The target is a DUF3253 domain-containing protein from Alphaproteobacteria. The site is a mostly helical surface with an adjoining loop, and the binder is a nanobody.

Target sequence: MSDEKKKTDDPIAIFILGELYGAENAVSPDALARAYYKPRAKKEDRPDAWRKYLPAVRQQALHLARTGRINIIRKGEVADPNAPIKGLFKLVIA

Starting nanobody: EVQLLESGGGEVQPGGSLRLSCAASGFTFDSYAMSWYRQAPGKQREWVSTILILGNTHYAESVKGRFTISRDNAKNTLYLQMSSLRAEDTAVYYCAKGNPRIYGQWDSEAGYDYWGQGTLVTVKP

A model of the two together, with the target as the first chain:
């Protein structure tokens, strides 16, 4: 039987929730990926190395939105997290 | 080597104001969440406020509306602006650097890997 703690969020989901909680403004996946990357940066990294976290940030954002933890904002409106989301979007706590 | 050096403490009358500073060195300052903690004599160290990497802020209920945390990433300095000070704010105030492996635990000491020496704030009775 799984312990409730073994169903804890992915580390990137935890990071997203921490950065969004109490935020005054919606936050982009790019900003989150850059922030997640910063303490993990290596001297020899290319300037765009932060992009390696974008897929995981977007995937975890969709998961959080589908479970009601955050909202995805497109063009000033809450997007349906179960529909395809194309283009730019931002994130807020639900 | 990581160093956090607090300053700006002192004596103040009730209702007064102080601004604390924490000079950071030995790490890329803008890459980490930063917090203030405080410890009154004979009490547990308690969380006061956190500023996250993207600039979002969080406060203990006892200080909301009176304290403002901020950071100046160009100067590698964390600040705590304290106003409407009360006797119960008397404590040693500590600066703490977030541990990036433990996000979401900013109100727990386990979420921080380096601490400053502290600066004393005394609010006269």
């Amino acid at each position: 039987m799984s312990d409730e703690k073994k169903k804890t969020d992915d580390p990137i989901a935890i990071f997203i929730l921490g950065e969004l909680y109490g935020a005054e403004n919606a936050v982009s996946p790019d900003a989150l990926a850059r922030a997640y990357y910063k303490p993990r940066a290596k001297k020899e990294d290319r300037p765009d190395a932060w992009r390696k976290y974008l897929p995981a940030v977007r995937q975890q954002a969709l998961h959080l939105a589908r479970t009601g933890r955050i909202n995805i904002i497109r063009k000033g409106e809450v997007a349906d997290p179960n529909a395809p989301i194309k283009g730019l979007f931002k994130l807020v706590i639900a | 080597e990581v160093q956090l050096l607090e300053s700006g403490g002192g004596e103040v009358q009730p209702g007064g104001s102080l601004r604390l500073s924490c000079a950071a060195s030995g790490f890329t300052f803008d890459s980490y969440a930063m917090s203030w903690y405080r410890q009154a004599p004979g009490k547990q160290r308690e969380w006061v406020s956190t500023i996250l990497i993207l600039g979002n802020t969080h406060y203990a209920e006892s200080v909301k509306g009176r304290f403002t945390i901020s950071r100046d990433n160009a100067k590698n300095t964390l600040y705590l602006q304290m106003s409407s000070l009360r006797a119960e704010d008397t404590a040693v105030y500590y600066c703490a650097k977030g541990n990036p492996r433990i996000y979401g635990q900013w109100d727990s000491e386990a979420g921080y890997d380096y601490w400053g020496q502290g600066t004393l704030v005394t609010v006269k009775p």

All structures and binding outcomes here are computed, not measured. Numbering runs sequentially along each chain rather than following an antibody scheme. Every substitution is in the nanobody, and each variant is built on and compared with the working design, the best so far.

## Variant 1: Pro100→Gln

Pro100 in CDR3 rests against target Pro39, and its backbone hydrogen-bonds to target Arg40. The calculation strongly favors glutamine, and this becomes the working design. Gln100 contacts both residues and hydrogen-bonds to the Pro39 backbone, while binder Ile53 and Tyr103 gain hydrogen bonds to target Glu19. A side-chain donor, which proline lacks, probably helps.

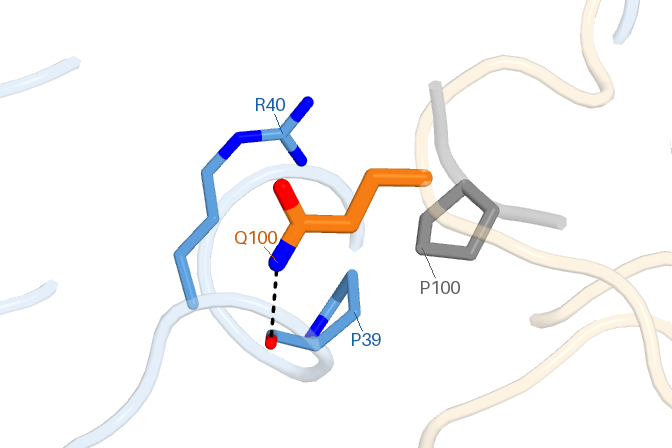
Pro100→Gln beside target Pro39 and Arg40, with the old side chain gray, the new one orange and target residues blue. Only one of the repeated predictions is pictured each time, with dashes for its possible hydrogen bonds; the text counts only contacts that most of the models share.

## Variant 2: Asn56→Phe + Gln100→Trp

Asn56 in CDR2 hydrogen-bonds to the target backbone at Glu19 and Tyr21 and touches Ala23, while Gln100 bonds to target Pro39. The pair scores far below the working design, with no reliable binding pose. Trading two backbone-binding amides for bulky rings is a plausible cause, though neither substitution can be blamed individually.

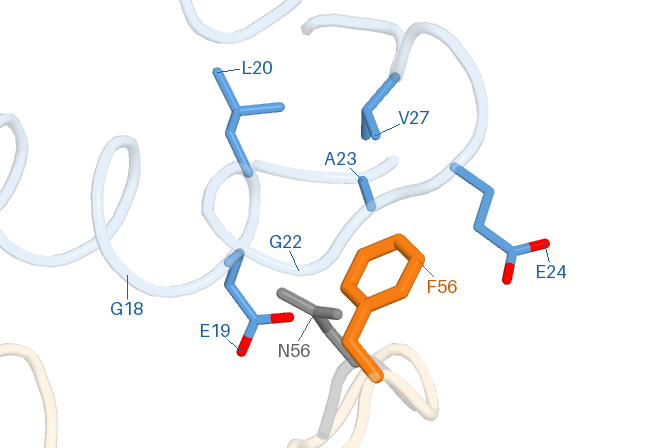
Asn56→Phe amid target residues including Glu19, Gly22 and Ala23.

## Variant 3: Asp30→Trp

Asp30 in CDR1 only grazes target Lys38. Tryptophan is predicted to be severely damaging. The complex can no longer be modelled with confidence, and so slight a contact hardly explains that, though a large ring may suit this spot less than a small acid.

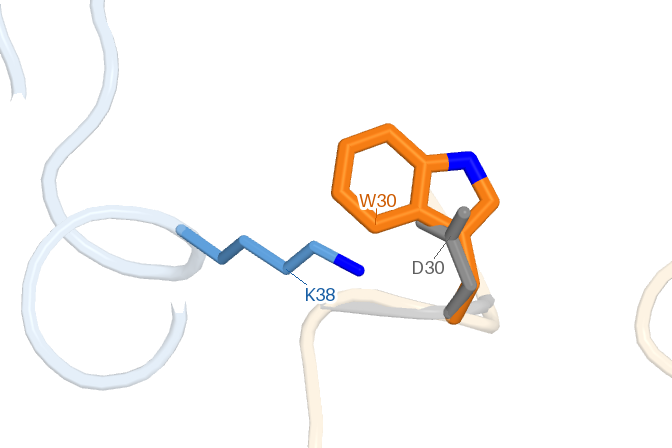
Asp30→Trp near target Lys38, with the variant laid onto the earlier design's pose.

## Variant 4: Trp106→Tyr

Trp106 in CDR3 lies against target Gly18. Tyrosine is predicted to be tolerated, with no real gain, so tryptophan stays. The smaller ring just brushes Gly18, and binder Tyr103 loses contact with target Ile14. Apparently either aromatic serves here.

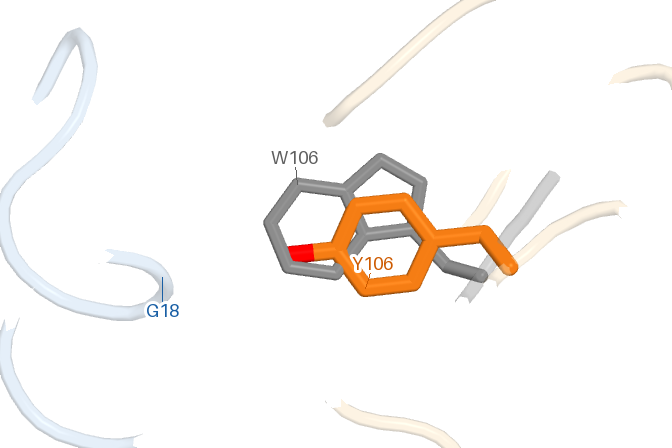
Trp106→Tyr beside target Gly18.

## Variant 5: Asp30→Tyr + Trp106→Tyr

Asp30 lightly touches target Lys38, and Trp106 covers target Gly18. Replacing both is heavily disfavored by the calculation, and no dependable pose emerges. Since Tyr106 alone is tolerated, suspicion falls on a ring at position 30, although the combination could also matter.

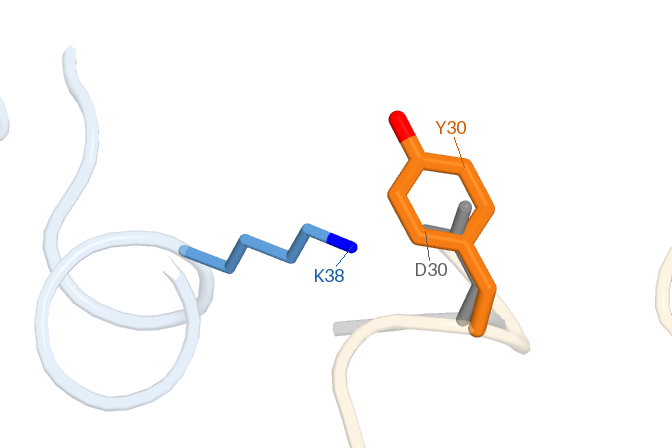
Asp30→Tyr beside target Lys38.

## Variant 6: Leu54→Phe

Leu54 in CDR2 nestles among target Glu19, Ala31 and Ala35. Phenylalanine scores far below it and leaves the nanobody's placement uncertain. The space beside those alanines probably cannot take a broad, rigid ring.

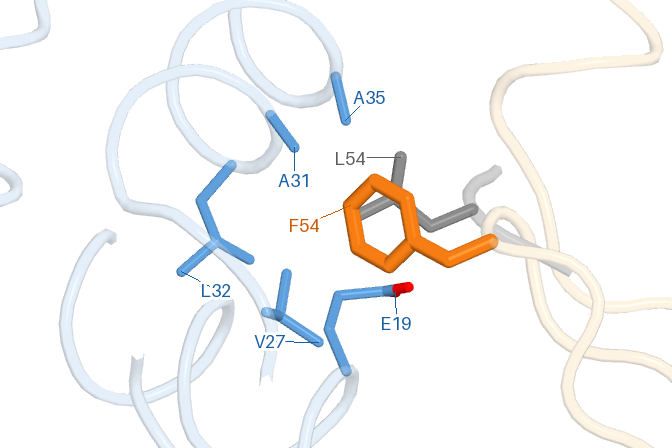
Leu54→Phe among target Glu19, Val27, Ala31, Leu32 and Ala35.

## Variant 7: Leu52→Phe

Leu52 in CDR2 leans on target Glu19. The calculation disfavors phenylalanine. The ring reaches target Gly18 as well, and neighboring CDR2 residues gain contacts with Glu19, but binder Trp106 loses Gly18. More nonpolar bulk beside a carboxylate may cost more than the added contacts return.

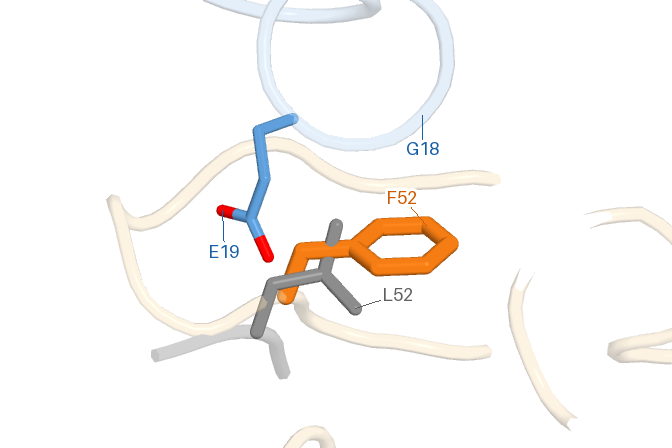
Leu52→Phe next to target Gly18 and Glu19.

## Variant 8: Trp106→Ser

This substitution removes the ring that sits on target Gly18. It is predicted to be highly damaging, and the model finds no convincing pose. Given that tyrosine is tolerated, position 106 seems to need a sizable or aromatic side chain in this background.

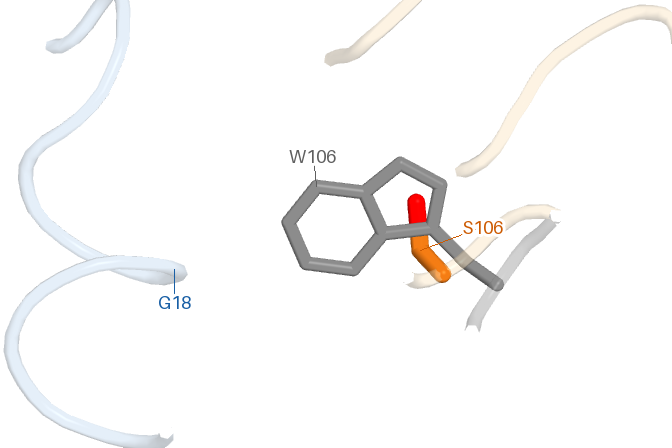
Trp106→Ser near target Gly18, with the variant laid onto the earlier design's pose.

## Variant 9: Leu52→Ser + Asn56→Gly

Leu52 touches target Glu19, and Asn56 bonds to the target backbone at Glu19 and Tyr21. The pair is predicted to be advantageous, and both substitutions enter the working design.

Ser52 now hydrogen-bonds to Glu19, as does the backbone of binder Leu54. Binder Gly56 and Thr57 pair backbone to backbone with target Glu19 and Tyr21, respectively, and binder Asp30 forms a salt bridge with target Lys38. Smaller side chains plausibly let CDR2 settle closer, but the credit cannot be divided between them.

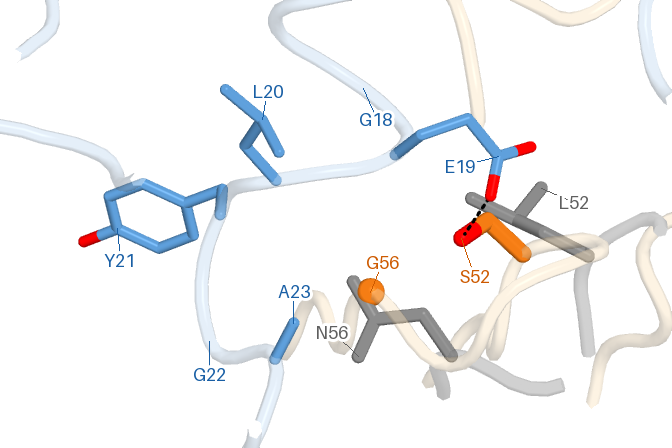
Leu52→Ser + Asn56→Gly along target residues Gly18 through Ala23.

## Variant 10: Tyr103→Asn

Tyr103 in CDR3 spans target Phe15, Gly18 and Glu19, hydrogen-bonding to the last. Asparagine scores above it and is carried forward. Asn103 bonds to the target backbone at Pro11 and Phe15 and touches Ile14 and Phe15. A compact amide seems to fit this helix better, even though binder Trp106 leaves target Gly18 and binder Gln100 stops pressing on target Arg40.

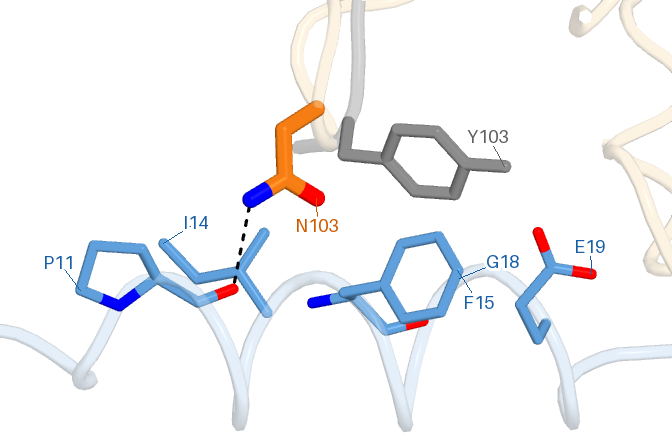
Tyr103→Asn with target Pro11, Ile14, Phe15, Gly18 and Glu19.

## Variant 11: Thr57→Phe

Thr57 in CDR2 pairs with the backbone of target Tyr21 and also hydrogen-bonds to that of Gly22. Phenylalanine is strongly disfavored by the calculation. It keeps the Tyr21 pairing but merely rests on Gly22, and binder Gly56 loses its bond to target Glu19. The missing hydroxyl and extra bulk likely unseat the loop.

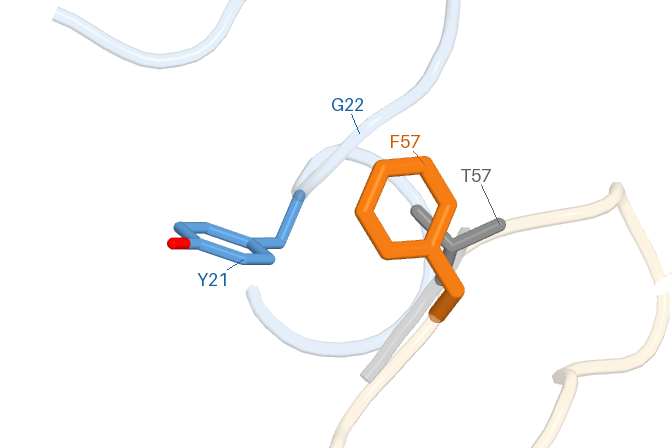
Thr57→Phe beside target Tyr21 and Gly22.

## Variant 12: Gly56→Asn + Gln100→Glu

Gly56 and Gln100 bond to the target backbone at Glu19 and Pro39, respectively. This variant scores far below the working design. Asn56 still reaches the Glu19 backbone, but binder Ile53 loses its bond to that residue. Glu100 gains a backbone bond to target Arg40 yet loses the bond to Pro39, as expected of a carboxylate with no hydrogen to donate. Either substitution could be responsible.

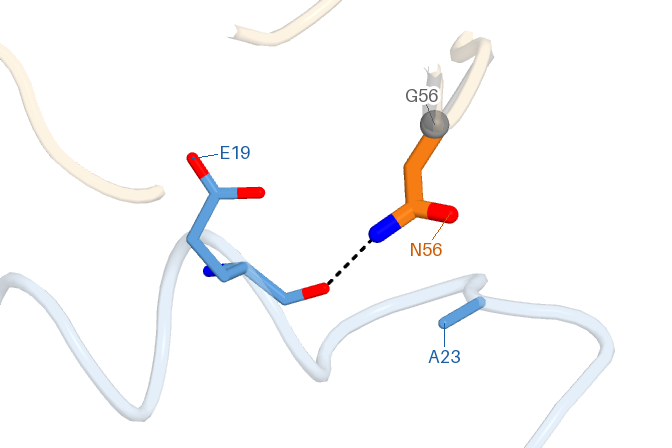
Gly56→Asn near target Glu19 and Ala23, with the old binder laid onto the new pose.

## Variant 13: Tyr32→Arg

Tyr32 in CDR1 sits against target Pro39. Arginine is predicted to be very damaging, leaving no trustworthy pose. Aromatic rings stack well on proline, and a flexible, charged chain may be unwelcome near target Lys38 and Arg40.

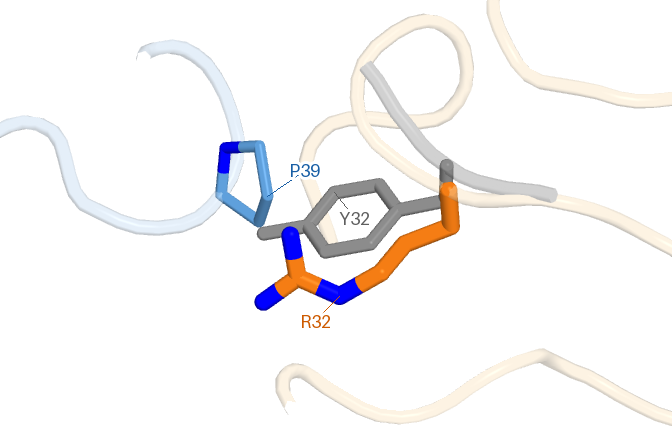
Tyr32→Arg beside target Pro39.

## Variant 14: Leu54→Ile

Leu54 now contacts target Glu19, Ala31, Leu32 and Ala35. The calculation strongly disfavors its isomer. Ile54 misses Ala31 and Leu32, and the backbone bonds from binder positions 53, 54 and 56 to Glu19 disappear. Branching next to the backbone probably distorts the fit, so with phenylalanine also disfavored, shape appears to matter beyond hydrophobicity.

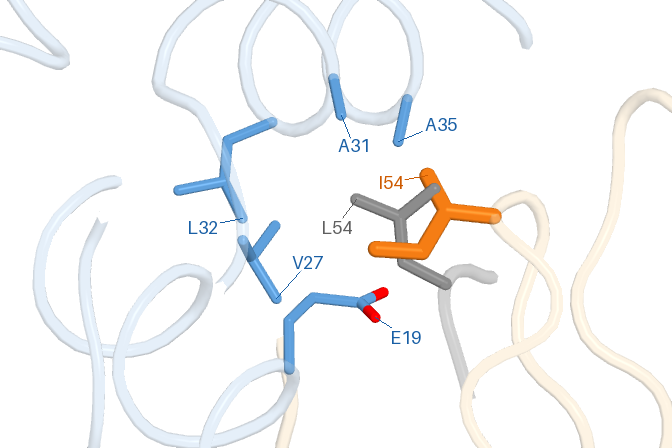
Leu54→Ile among target Glu19, Val27, Ala31, Leu32 and Ala35.

## Variant 15: Gly56→Thr

Gly56 makes a main-chain hydrogen bond with target Glu19. Threonine scores far below glycine. It makes its own bond to Glu19, but the main-chain pairing goes, along with binder Ile53's bond to the same residue. As variant 12 also suggests, a side chain here may obstruct CDR2's close approach.

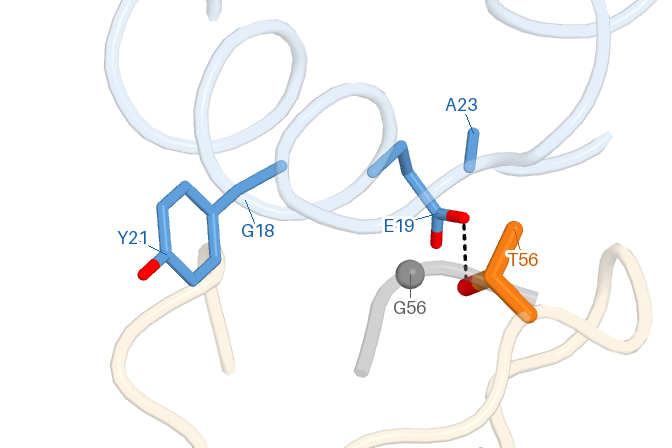
Gly56→Thr with target Gly18, Glu19, Tyr21 and Ala23.

## Variant 16: Ser31→Asp

Ser31 in CDR1 touches target Lys38. Aspartate scores about level with it and is not adopted. Asp31 keeps the contact, while binder Asp30 loses its salt bridge to Lys38. Either that bridge contributes little or the new charge nearby compensates.

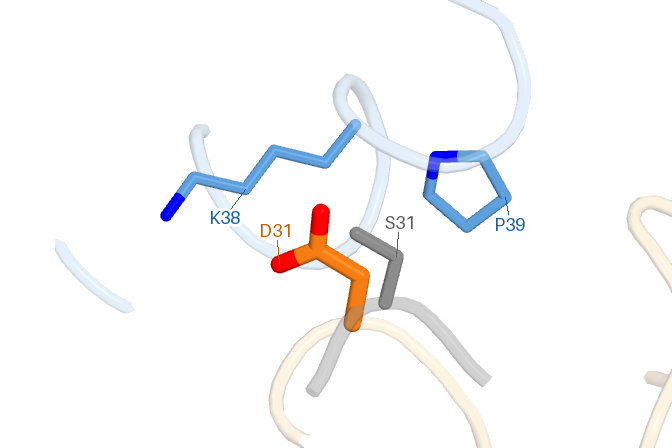
Ser31→Asp beside target Lys38 and Pro39.

## Variant 17: His58→Asn

His58 in CDR2 lies against target Gly18 and Tyr21 and bonds to the Gly18 backbone. Asparagine is predicted to be severely damaging. Only its Tyr21 contact survives, and binder Gly56 and Thr57 lose their backbone pairing with the target. The longer histidine may brace this whole stretch.

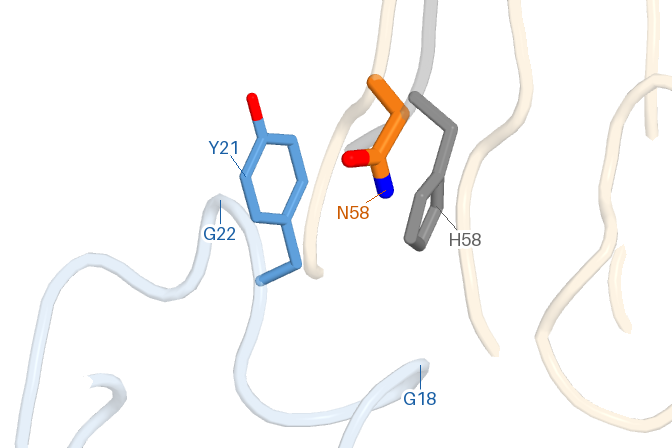
His58→Asn with target Gly18, Tyr21 and Gly22.

## What this target wants

The best design overall is variant 10, carrying Leu52→Ser + Asn56→Gly + Pro100→Gln + Tyr103→Asn. It scores far above the start.

Final nanobody: EVQLLESGGGEVQPGGSLRLSCAASGFTFDSYAMSWYRQAPGKQREWVSTISILGGTHYAESVKGRFTISRDNAKNTLYLQMSSLRAEDTAVYYCAKGNQRINGQWDSEAGYDYWGQGTLVTVKP

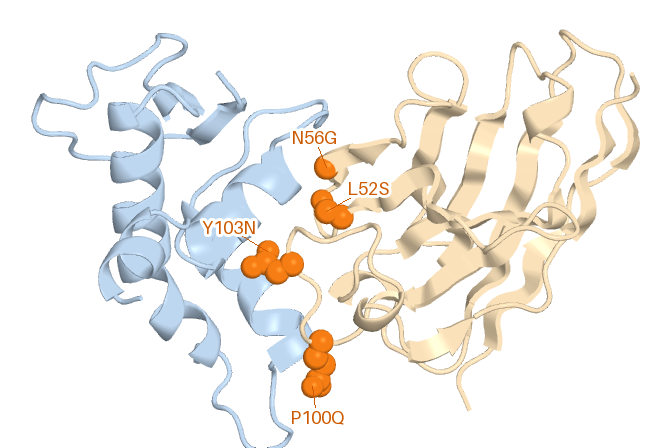
The final complex, with the target pale blue, the binder pale orange and side chains that differ from the start as orange spheres.

The predictions favor a CDR2 that hugs target Glu19 and the following loop. That means a small polar Ser52 together with Gly56, a hydroxyl at 57, histidine at 58, and leucine at 54 to meet target Ala31, Leu32 and Ala35. In CDR3 they favor amides that bond to the target backbone, Gln100 at Pro39 and Asn103 at Pro11 and Phe15. In CDR1 they favor keeping Tyr32 on target Pro39 and Asp30 near target Lys38, while position 31 accepts serine or aspartate.

They argue against large rings at binder positions 30, 52, 54 and 57, isoleucine at 54, threonine at 56, asparagine at 58 and arginine at 32. Position 106 is best left aromatic, although that evidence predates the loss of its target contact. Overall, the calculation prefers close fit and hydrogen bonds to the target backbone over added bulk.